The target is a bacterial stress-response A/B barrel domain-containing protein, possibly a single domain of a larger chain. Its binding site spans two helical stretches and the neighboring strands and loops.

Target sequence: MFIHNVFFWLKEKDNEEAKQALLAGLKTLEGIESIQTVYIGTAAATRRPVIDATYDFAEILIFEDEAAHDIYQVHELHKKFVETCSHLWEKVLIYDVEA

The starting binder, an antibody Fv: VH: QVQLVQSGAEVKKPGSSVKVSCKASGGSSGDPLISWVRQAPGQGLEWMGWIYYGMGLENYAQKFQGRVIITADESSNTAYMELNSLKSEDTAVYYCAKEVYELIYDADGSRIESSIIWGQGTMVTVSS VL: DIVLTQTPLSLPVSLGDQASISCRSSQSFLLNNGNSDVHWYLQKPGQSPKLLIYKTSIRLSGVPDRFSGSGSGTDFTLKISRVEAEDLGVYFCSQEYRGQSQTFGAGTKLELK

Co-folded model of the target and the binder:
């Protein structure tokens, strides 16, 4: 099982239009067939020194294996998402996990 | 608040076509996917198809394959459903539906709330 | 194609009764492994359907807490703990496989005895 965890920091954190645009973009990725499970969310309310709650959106993608993840990475929907939404964020952080 | 506003009722003859519009108003909102569903009088709900407008992706229920065309105009936030070769059994209310998202801010931070909104429906009557 | 079987098709009640409506899918939507999404709607005469329960168990804002949804795999249930007059109408379950297809149950008419 390959788990692709993506965290987004927006350039304009108080811009509701930008938030809606990124959220809409993230939702289109759910149509990619090689994805096993999708979660899209915001930082939870938990606070401890070791918790980074500074991101604006998270996307958690579960794949059967790395090959399925590679299909996602080159998919036309993923390319369209990056093309239309990449100007919205200042930072992206990814944690890929093999389980 | 986002609303879906559909075109008005239509009366059609068998063998003709109908094109129903569905405009999203109240700003930019959520998923670009629009679904079409119909309901014959006294009957249940029947999914017809969907479109991701702006992406050139659509899918149709097998029952309607070859008779239904779903399109969208991204610039006007309007989707269209066209049903060809109408028969009397196509008499129904036709609905569009769309998922919407709202960011909710409270003492616990923020969260995403999702909903599905429906247009008011468009009655299409097929009779000679 | 996927079939949703709703039972019962008619559910006569007295106000204050508990009500339970079942929705069974002809197959599990596990193509996205663990993503079985069933929604519940109420439709009143002359109105479009109104969403009550999103993704099996999530009650929308403004929906009374007497409504609850549960289930997994192929079996899903909507419960109303105490039926009120405003709850009368036709209930539909819907199963959506995002980006692919959608289907609806035949409906359950909740009506006074």
């Amino acid at each position: 099982m390959f788990i692709h965890n993506v965290f987004f920091w927006l350039k304009e954190k108080d811009n509701e239009e930008a938030k809606q645009a990124l959220l809409a973009g993230l939702k289109t990725l759910e149509g990619i067939e090689s994805i096993q499970t999708v979660y899209i969310g915001t930082a939870a309310a938990t606070r401890r020194p070791v918790i980074d709650a500074t991101y604006d959106f998270a996307e958690i993608l579960i794949f059967e294996d790395e090959a399925a993840h590679d299909i996602y990475q080159v998919h036309e929907l993923h390319k369209k998402f990056v093309e239309t939404c990449s100007h919205l964020w200042e930072k992206v952080l990814i944690y890929d996990v093999e389980a | 608040q986002v609303q879906l506003v559909q075109s008005g009722a239509e009366v059609k003859k068998p063998g003709s076509s109908v094109k129903v519009s569905c405009k999203a108003s109240g700003g930019s909102s959520g998923d670009p996917l629009i679904s079409w569903v119909r309901q014959a009088p006294g009957q249940g709900l029947e999914w017809m198809g969907w479109i991701y407008y702006g992406m050139g992706l659509e899918n149709y229920a097998q029952k309607f394959q070859g008779r239904v065309i779903i399109t969208a105009d991204e610039s006007s936030n309007t989707a269209y459903m066209e049903l060809n070769s109408l028969k009397s059994e196509d008499t129904a209310v036709y609905y569009c539906a769309k998922e919407v998202y709202e960011l909710i801010y409270d003492a616990d931070g923020s969260r995403i709330e999702s909903s599905i909104i429906w247009g008011q429906g468009t009655m299409v009557t097929v009779s000679s | 194609d996927i079939v949703l079987t709703q039972t019962p098709l008619s559910l006569p009640v007295s106000l204050g009764d508990q009500a339970s409506i079942s929705c069974r899918s002809s197959q599990s939507f596990l193509l996205n492994n663990g993503n079985s999404d069933v929604h519940w709607y109420l439709q009143k005469p002359g109105q479009s359907p109104k969403l009550l329960i999103y993704k099996t168990s999530i009650r929308l804002s403004g929906v009374p807490d007497r409504f609850s949804g549960s289930g997994s795999g192929t079996d899903f249930t909507l419960k109303i703990s105490r039926v009120e007059a405003e709850d009368l109408g036709v209930y539909f379950c819907s199963q959506e496989y995002r980006g692919q297809s959608q289907t609806f149950g035949a409906g359950t008419k909740l009506e006074l005895k």

Heavy- and light-chain residues carry the prefixes H: and L:, and target residues carry none. Numbering runs sequentially along each chain rather than following an antibody scheme. All structures and effects on binding are computed, reflecting how a structure prediction model judges the interface rather than any measurement. Each design is built on the current lead, the best design so far, and compared with it.

## Design 1: H:M55Q

In CDR-H2, H:M55 rests against T28 on a target helix. Replacing it with glutamine is predicted to weaken binding. The variant cannot be placed reliably on the target, so its contacts are unknown, but a polar amide may suit this spot less well than methionine's nonpolar chain.

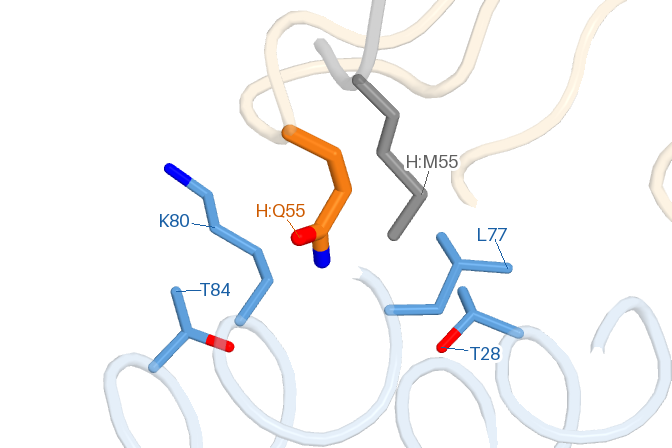
H:M55Q near T28, L77, K80 and T84, with the old side chain in gray, the new one in orange and target residues in blue. Only one of the repeated predictions is pictured each time, with dashes for its possible hydrogen bonds; the text counts only contacts that most of the models share.

## Design 2: H:Y105R and L:Q100R

H:Y105 in CDR-H3 hydrogen-bonds to E16 and K19, while L:Q100 in CDR-L3 only grazes E33. With arginine at both positions, the design ranks lower. Its binding mode is uncertain. Although each arginine could in principle reach a glutamate, the pair brings no predicted benefit, and neither can be blamed individually.

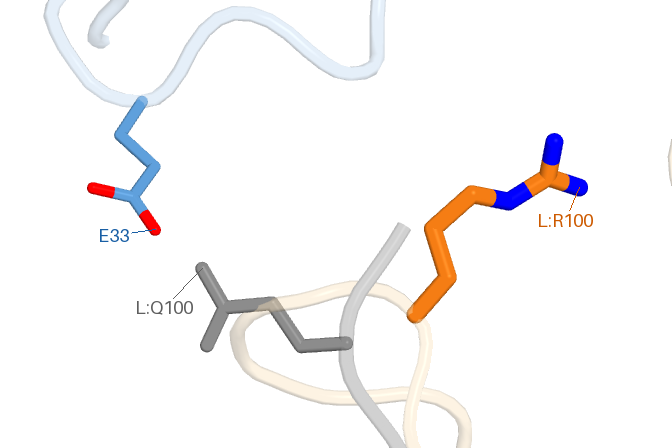
L:Q100R near E33, with the variant superimposed on the earlier design's pose.

## Design 3: H:Y101W and L:N33L

H:Y101 in CDR-H3 lies against L23 and K27, and L:N33 in CDR-L1 brushes Q36 and T37. Substituting tryptophan and leucine, respectively, leaves predicted affinity essentially unchanged. The larger ring keeps the tyrosine's partners and adds A24, while the leucine forms a backbone hydrogen bond with Y39. There seems to be room for both, but neither is kept.

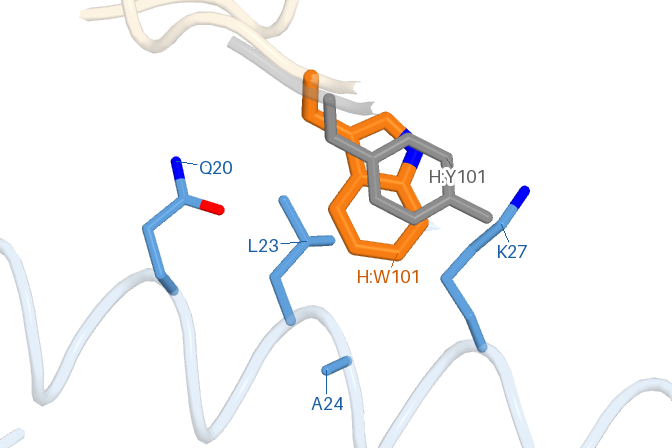
H:Y101W beside Q20, L23, A24 and K27.

## Design 4: H:D108L

H:D108 in CDR-H3 makes only glancing contact with A45 in a target loop. A leucine here ranks about level with the current lead and is not adopted. It too merely skims A45, suggesting that the position is too peripheral for charge or hydrophobicity to matter much.

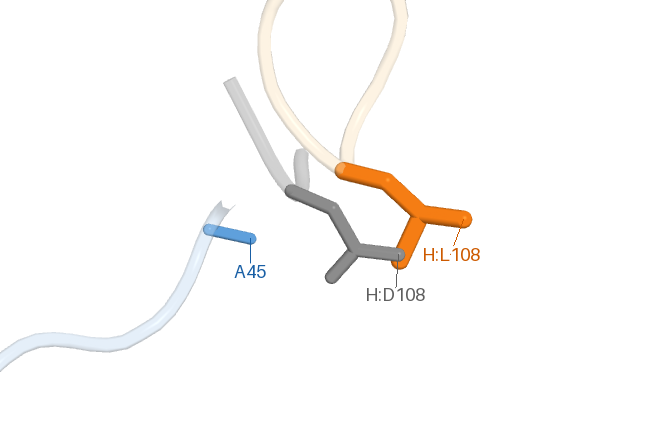
H:D108L next to A45.

## Design 5: H:Y52D

The ring of H:Y52 in CDR-H2 sits against T28. The aspartate variant is a poorer predicted binder. No dependable pose emerges, but a short, charged side chain probably cannot replace the ring's broad contact surface.

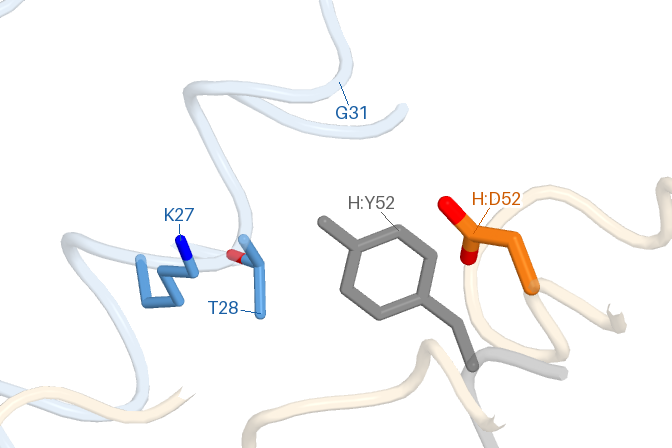
H:Y52D near K27, T28 and G31.

## Design 6: H:L103F and L:R98Y

H:L103 in CDR-H3 nestles against K19 and F57. L:R98 in CDR-L3 lies along E30, forms a salt bridge with it and hydrogen-bonds to the backbone of K27. When they become phenylalanine and tyrosine, respectively, predicted affinity decreases. The pose is unresolved. Tyrosine cannot preserve the salt bridge and phenylalanine may crowd its neighbors, but the two effects cannot be separated.

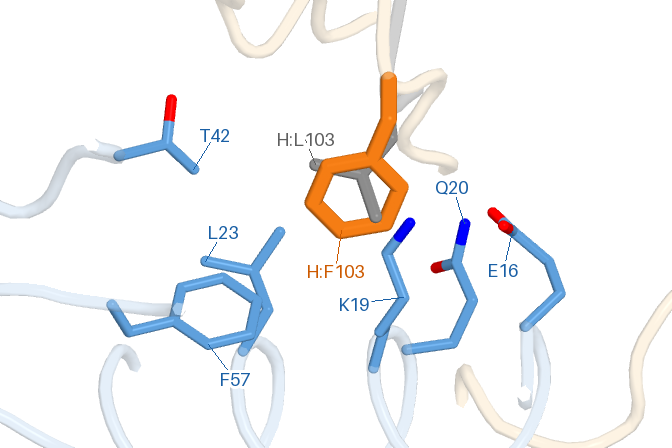
H:L103F among E16, K19, Q20, L23, T42 and F57.

## Design 7: H:Y105E

Here H:Y105, the hydrogen-bonding partner of E16 and K19, alone becomes glutamate. The design ranks far lower, and its placement is uncertain. Glutamate might be repelled by E16. However, the design with arginine here also fell, so losing the tyrosine's combination of ring and hydroxyl may matter more than the sign of the charge.

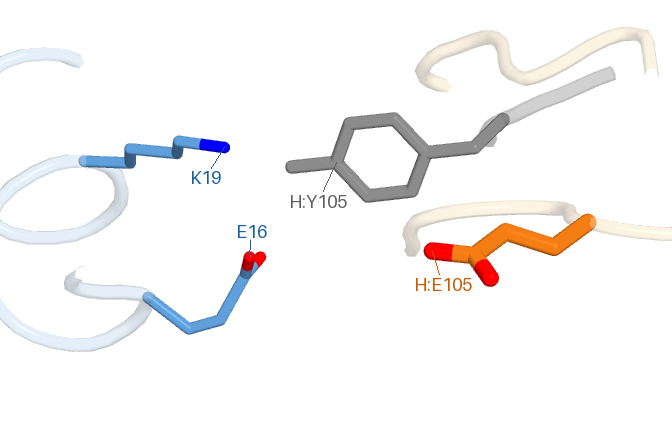
H:Y105E near E16 and K19, with the variant superimposed on the earlier design's pose.

## Design 8: H:R111N

H:R111 in CDR-H3 has only marginal contact with T42. Asparagine in its place is predicted to weaken binding, and leaves the complex poorly defined. So faint a contact does not explain the loss; the arginine may instead help shape the loop.

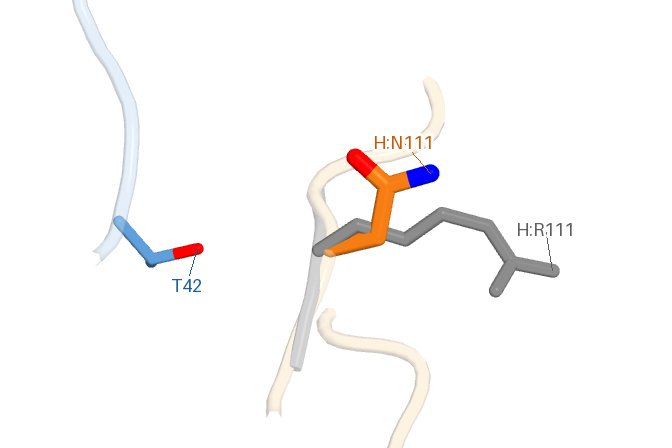
H:R111N beside T42.

## Design 9: H:L57N

H:L57 in CDR-H2 makes a hydrophobic contact with L77 on a target helix. Changing it to asparagine gives a poorer predicted binder. No pose is trustworthy, but an amide of similar size is plausibly a worse partner for the nonpolar L77.

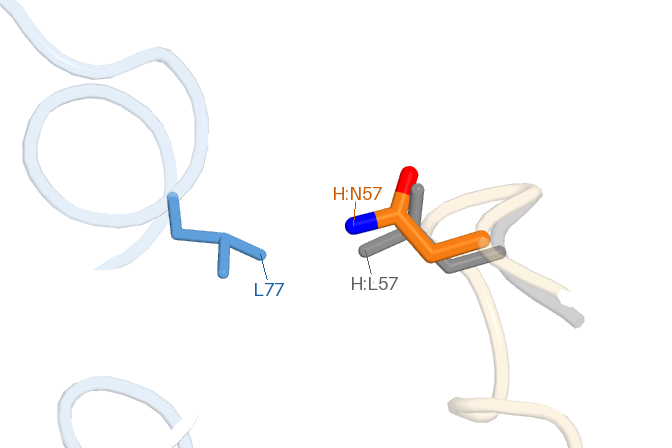
H:L57N next to L77.

## Design 10: H:Y105E and L:N32G

Glutamate again replaces H:Y105, the partner of E16 and K19, while glycine replaces L:N32, a CDR-L1 residue that skims Q36 and T37. Predicted affinity decreases sharply, and the binding mode cannot be established. H:Y105E alone produces a large drop too, so it probably accounts for this one. The starting design remains the current lead.

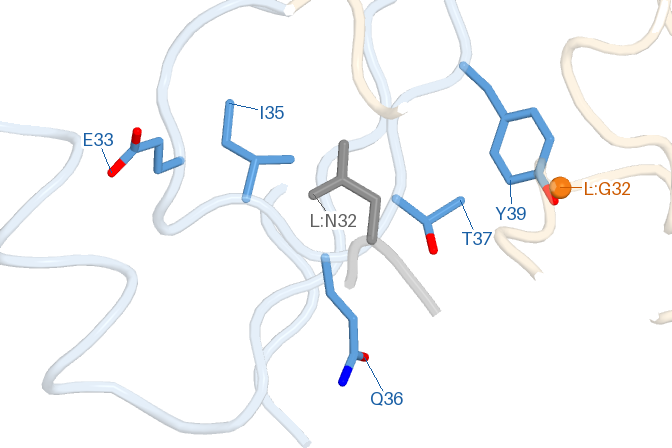
L:N32G near E33, I35, Q36, T37 and Y39, with the variant superimposed on the earlier design's pose.

## Design 11: H:L33I

H:L33 in CDR-H1 has no consistent contact with the target. With its isomer isoleucine, the design ranks far higher and becomes the current lead.

H:I33 meets A24, and the binder shifts on the target. H:Y52 now also touches A24 and hydrogen-bonds to the backbone of A21, while H:M55 reaches F81. In exchange, H:P32 leaves T28, H:Y101 stops resting on K27, and H:Y105 loses its hydrogen bond to K19. Isoleucine branches closer to the backbone than leucine, which may let it fit against the small alanine and seat the neighboring loops better.

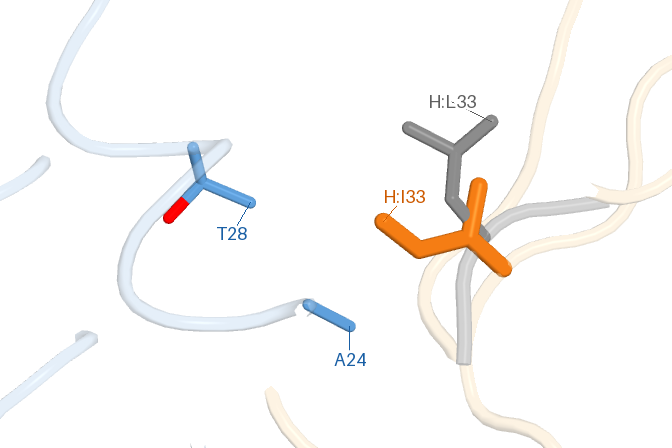
H:L33I near A24 and T28, with the previous binder superimposed on the variant's pose.

## Design 12: H:G30I

H:G30, also in CDR-H1, lacks any persistent target contact. Isoleucine here is predicted to strengthen binding, and is carried forward. It makes no lasting contact either, though H:P32 now lies against Q20 and L:R98 loses its packing with G31. The effect is probably indirect, perhaps because replacing a flexible glycine restrains the loop.

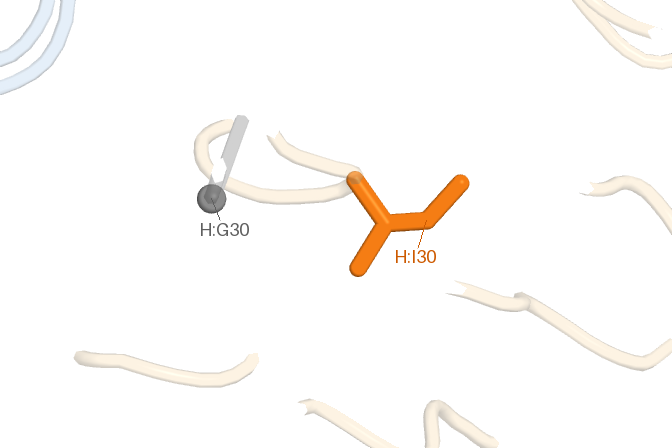
H:G30I, with the previous binder superimposed on the variant's pose and no target residue close enough to draw.

## Design 13: L:N32G

In the current lead, L:N32 just brushes V38. Glycine, now tested alone, makes no appreciable difference to predicted affinity and is not kept. It lies loosely near T37, V38 and Y39, while H:M55 gains contact with T28 and H:L103 with K19. The asparagine side chain appears dispensable in this pose.

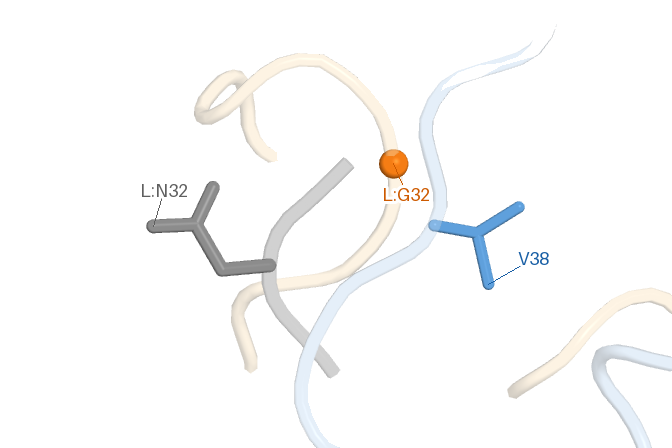
L:N32G near V38, with the previous binder superimposed on the variant's pose.

## Design 14: H:S110Y

H:S110 in CDR-H3 hydrogen-bonds to T42 in a target loop. The tyrosine variant ranks lower, so serine stays.

The tyrosine lies against T42, hydrogen-bonds to it through the backbone and forms another hydrogen bond with D56. H:M55, H:L103 and H:D108 also gain contact with T28, K19 and A45, respectively. However, H:I112 loses I40, H:P32 loses Q20, and H:Y52 loses its bond to the A21 backbone. The bulky ring may nudge the binder out of more valuable interactions than it creates.

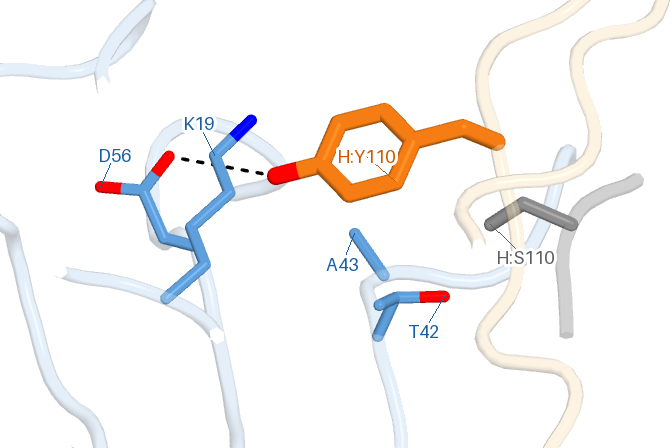
H:S110Y among K19, T42, A43 and D56.

## Design 15: H:G56R and H:S114L

H:G56 in CDR-H2 forms a backbone hydrogen bond with K80, whereas H:S114 in CDR-H3 has no regular target partner. With arginine and leucine, respectively, predicted affinity increases, and both are kept.

H:R56 retains the backbone bond and adds a salt bridge with E83, while H:L114 still makes no consistent contact. H:M55 trades T84 for C85, and L:L31 leaves T37. The salt bridge is a plausible source of the gain, but neither substitution is tested alone.

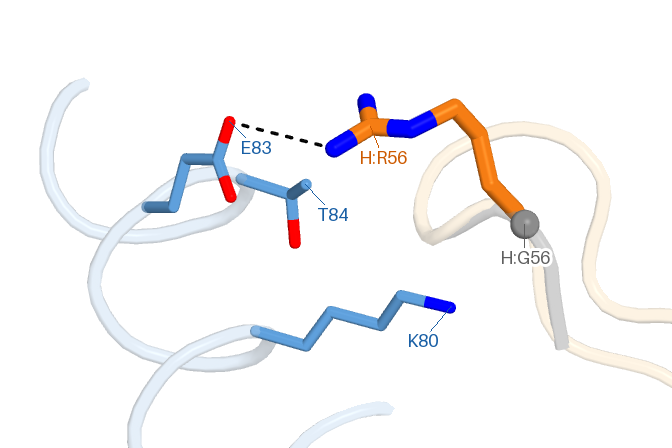
H:G56R beside K80, E83 and T84.

## What the target favors

The best design overall carries H:G30I, H:L33I, H:G56R and H:S114L. It ranks far higher than the start, and its interface is predicted with confidence.

Final sequence: VH: QVQLVQSGAEVKKPGSSVKVSCKASGGSSIDPIISWVRQAPGQGLEWMGWIYYGMRLENYAQKFQGRVIITADESSNTAYMELNSLKSEDTAVYYCAKEVYELIYDADGSRIELSIIWGQGTMVTVSS VL: DIVLTQTPLSLPVSLGDQASISCRSSQSFLLNNGNSDVHWYLQKPGQSPKLLIYKTSIRLSGVPDRFSGSGSGTDFTLKISRVEAEDLGVYFCSQEYRGQSQTFGAGTKLELK

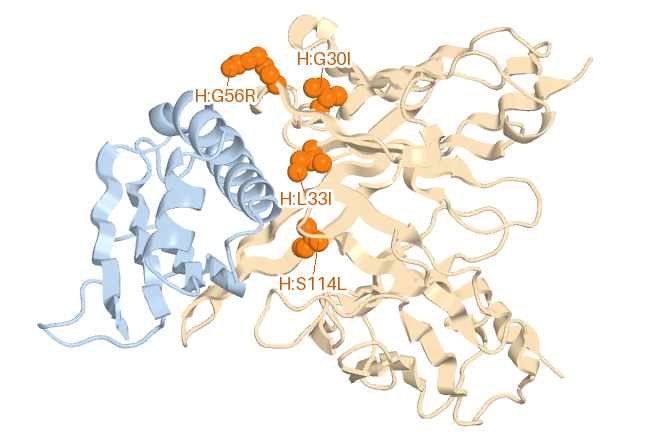
The final complex, with the target in pale blue, the binder in pale orange and side chains that differ from the start as orange spheres.

The predictions favor close nonpolar contact with the helix around A24, supplied by H:P32, a branched H:I33 and aromatic rings at H:Y52 and H:Y101. Hydrophobic H:M55 and H:L57 cover the other helical stretch, including L77, F81 and C85. Aliphatic H:L103 and H:I112 meet F57, with a small hydrogen-bonding side chain at H:S110 beside T42.

Complementary polar groups surround these contacts. H:E99 and L:E96 pair with K27, H:R56 pairs with E83, and L:R98 hydrogen-bonds to the backbone of E30, I32 and I35. Away from direct contact, isoleucine is preferred to glycine at H:30.

The predictions disfavor aspartate at H:52, polar amides at H:55 and H:57, glutamate at H:105 and asparagine at H:111, although these were tested only before the pose shifted. They also disfavor a bulky ring at H:110, where new contacts come at the expense of existing ones.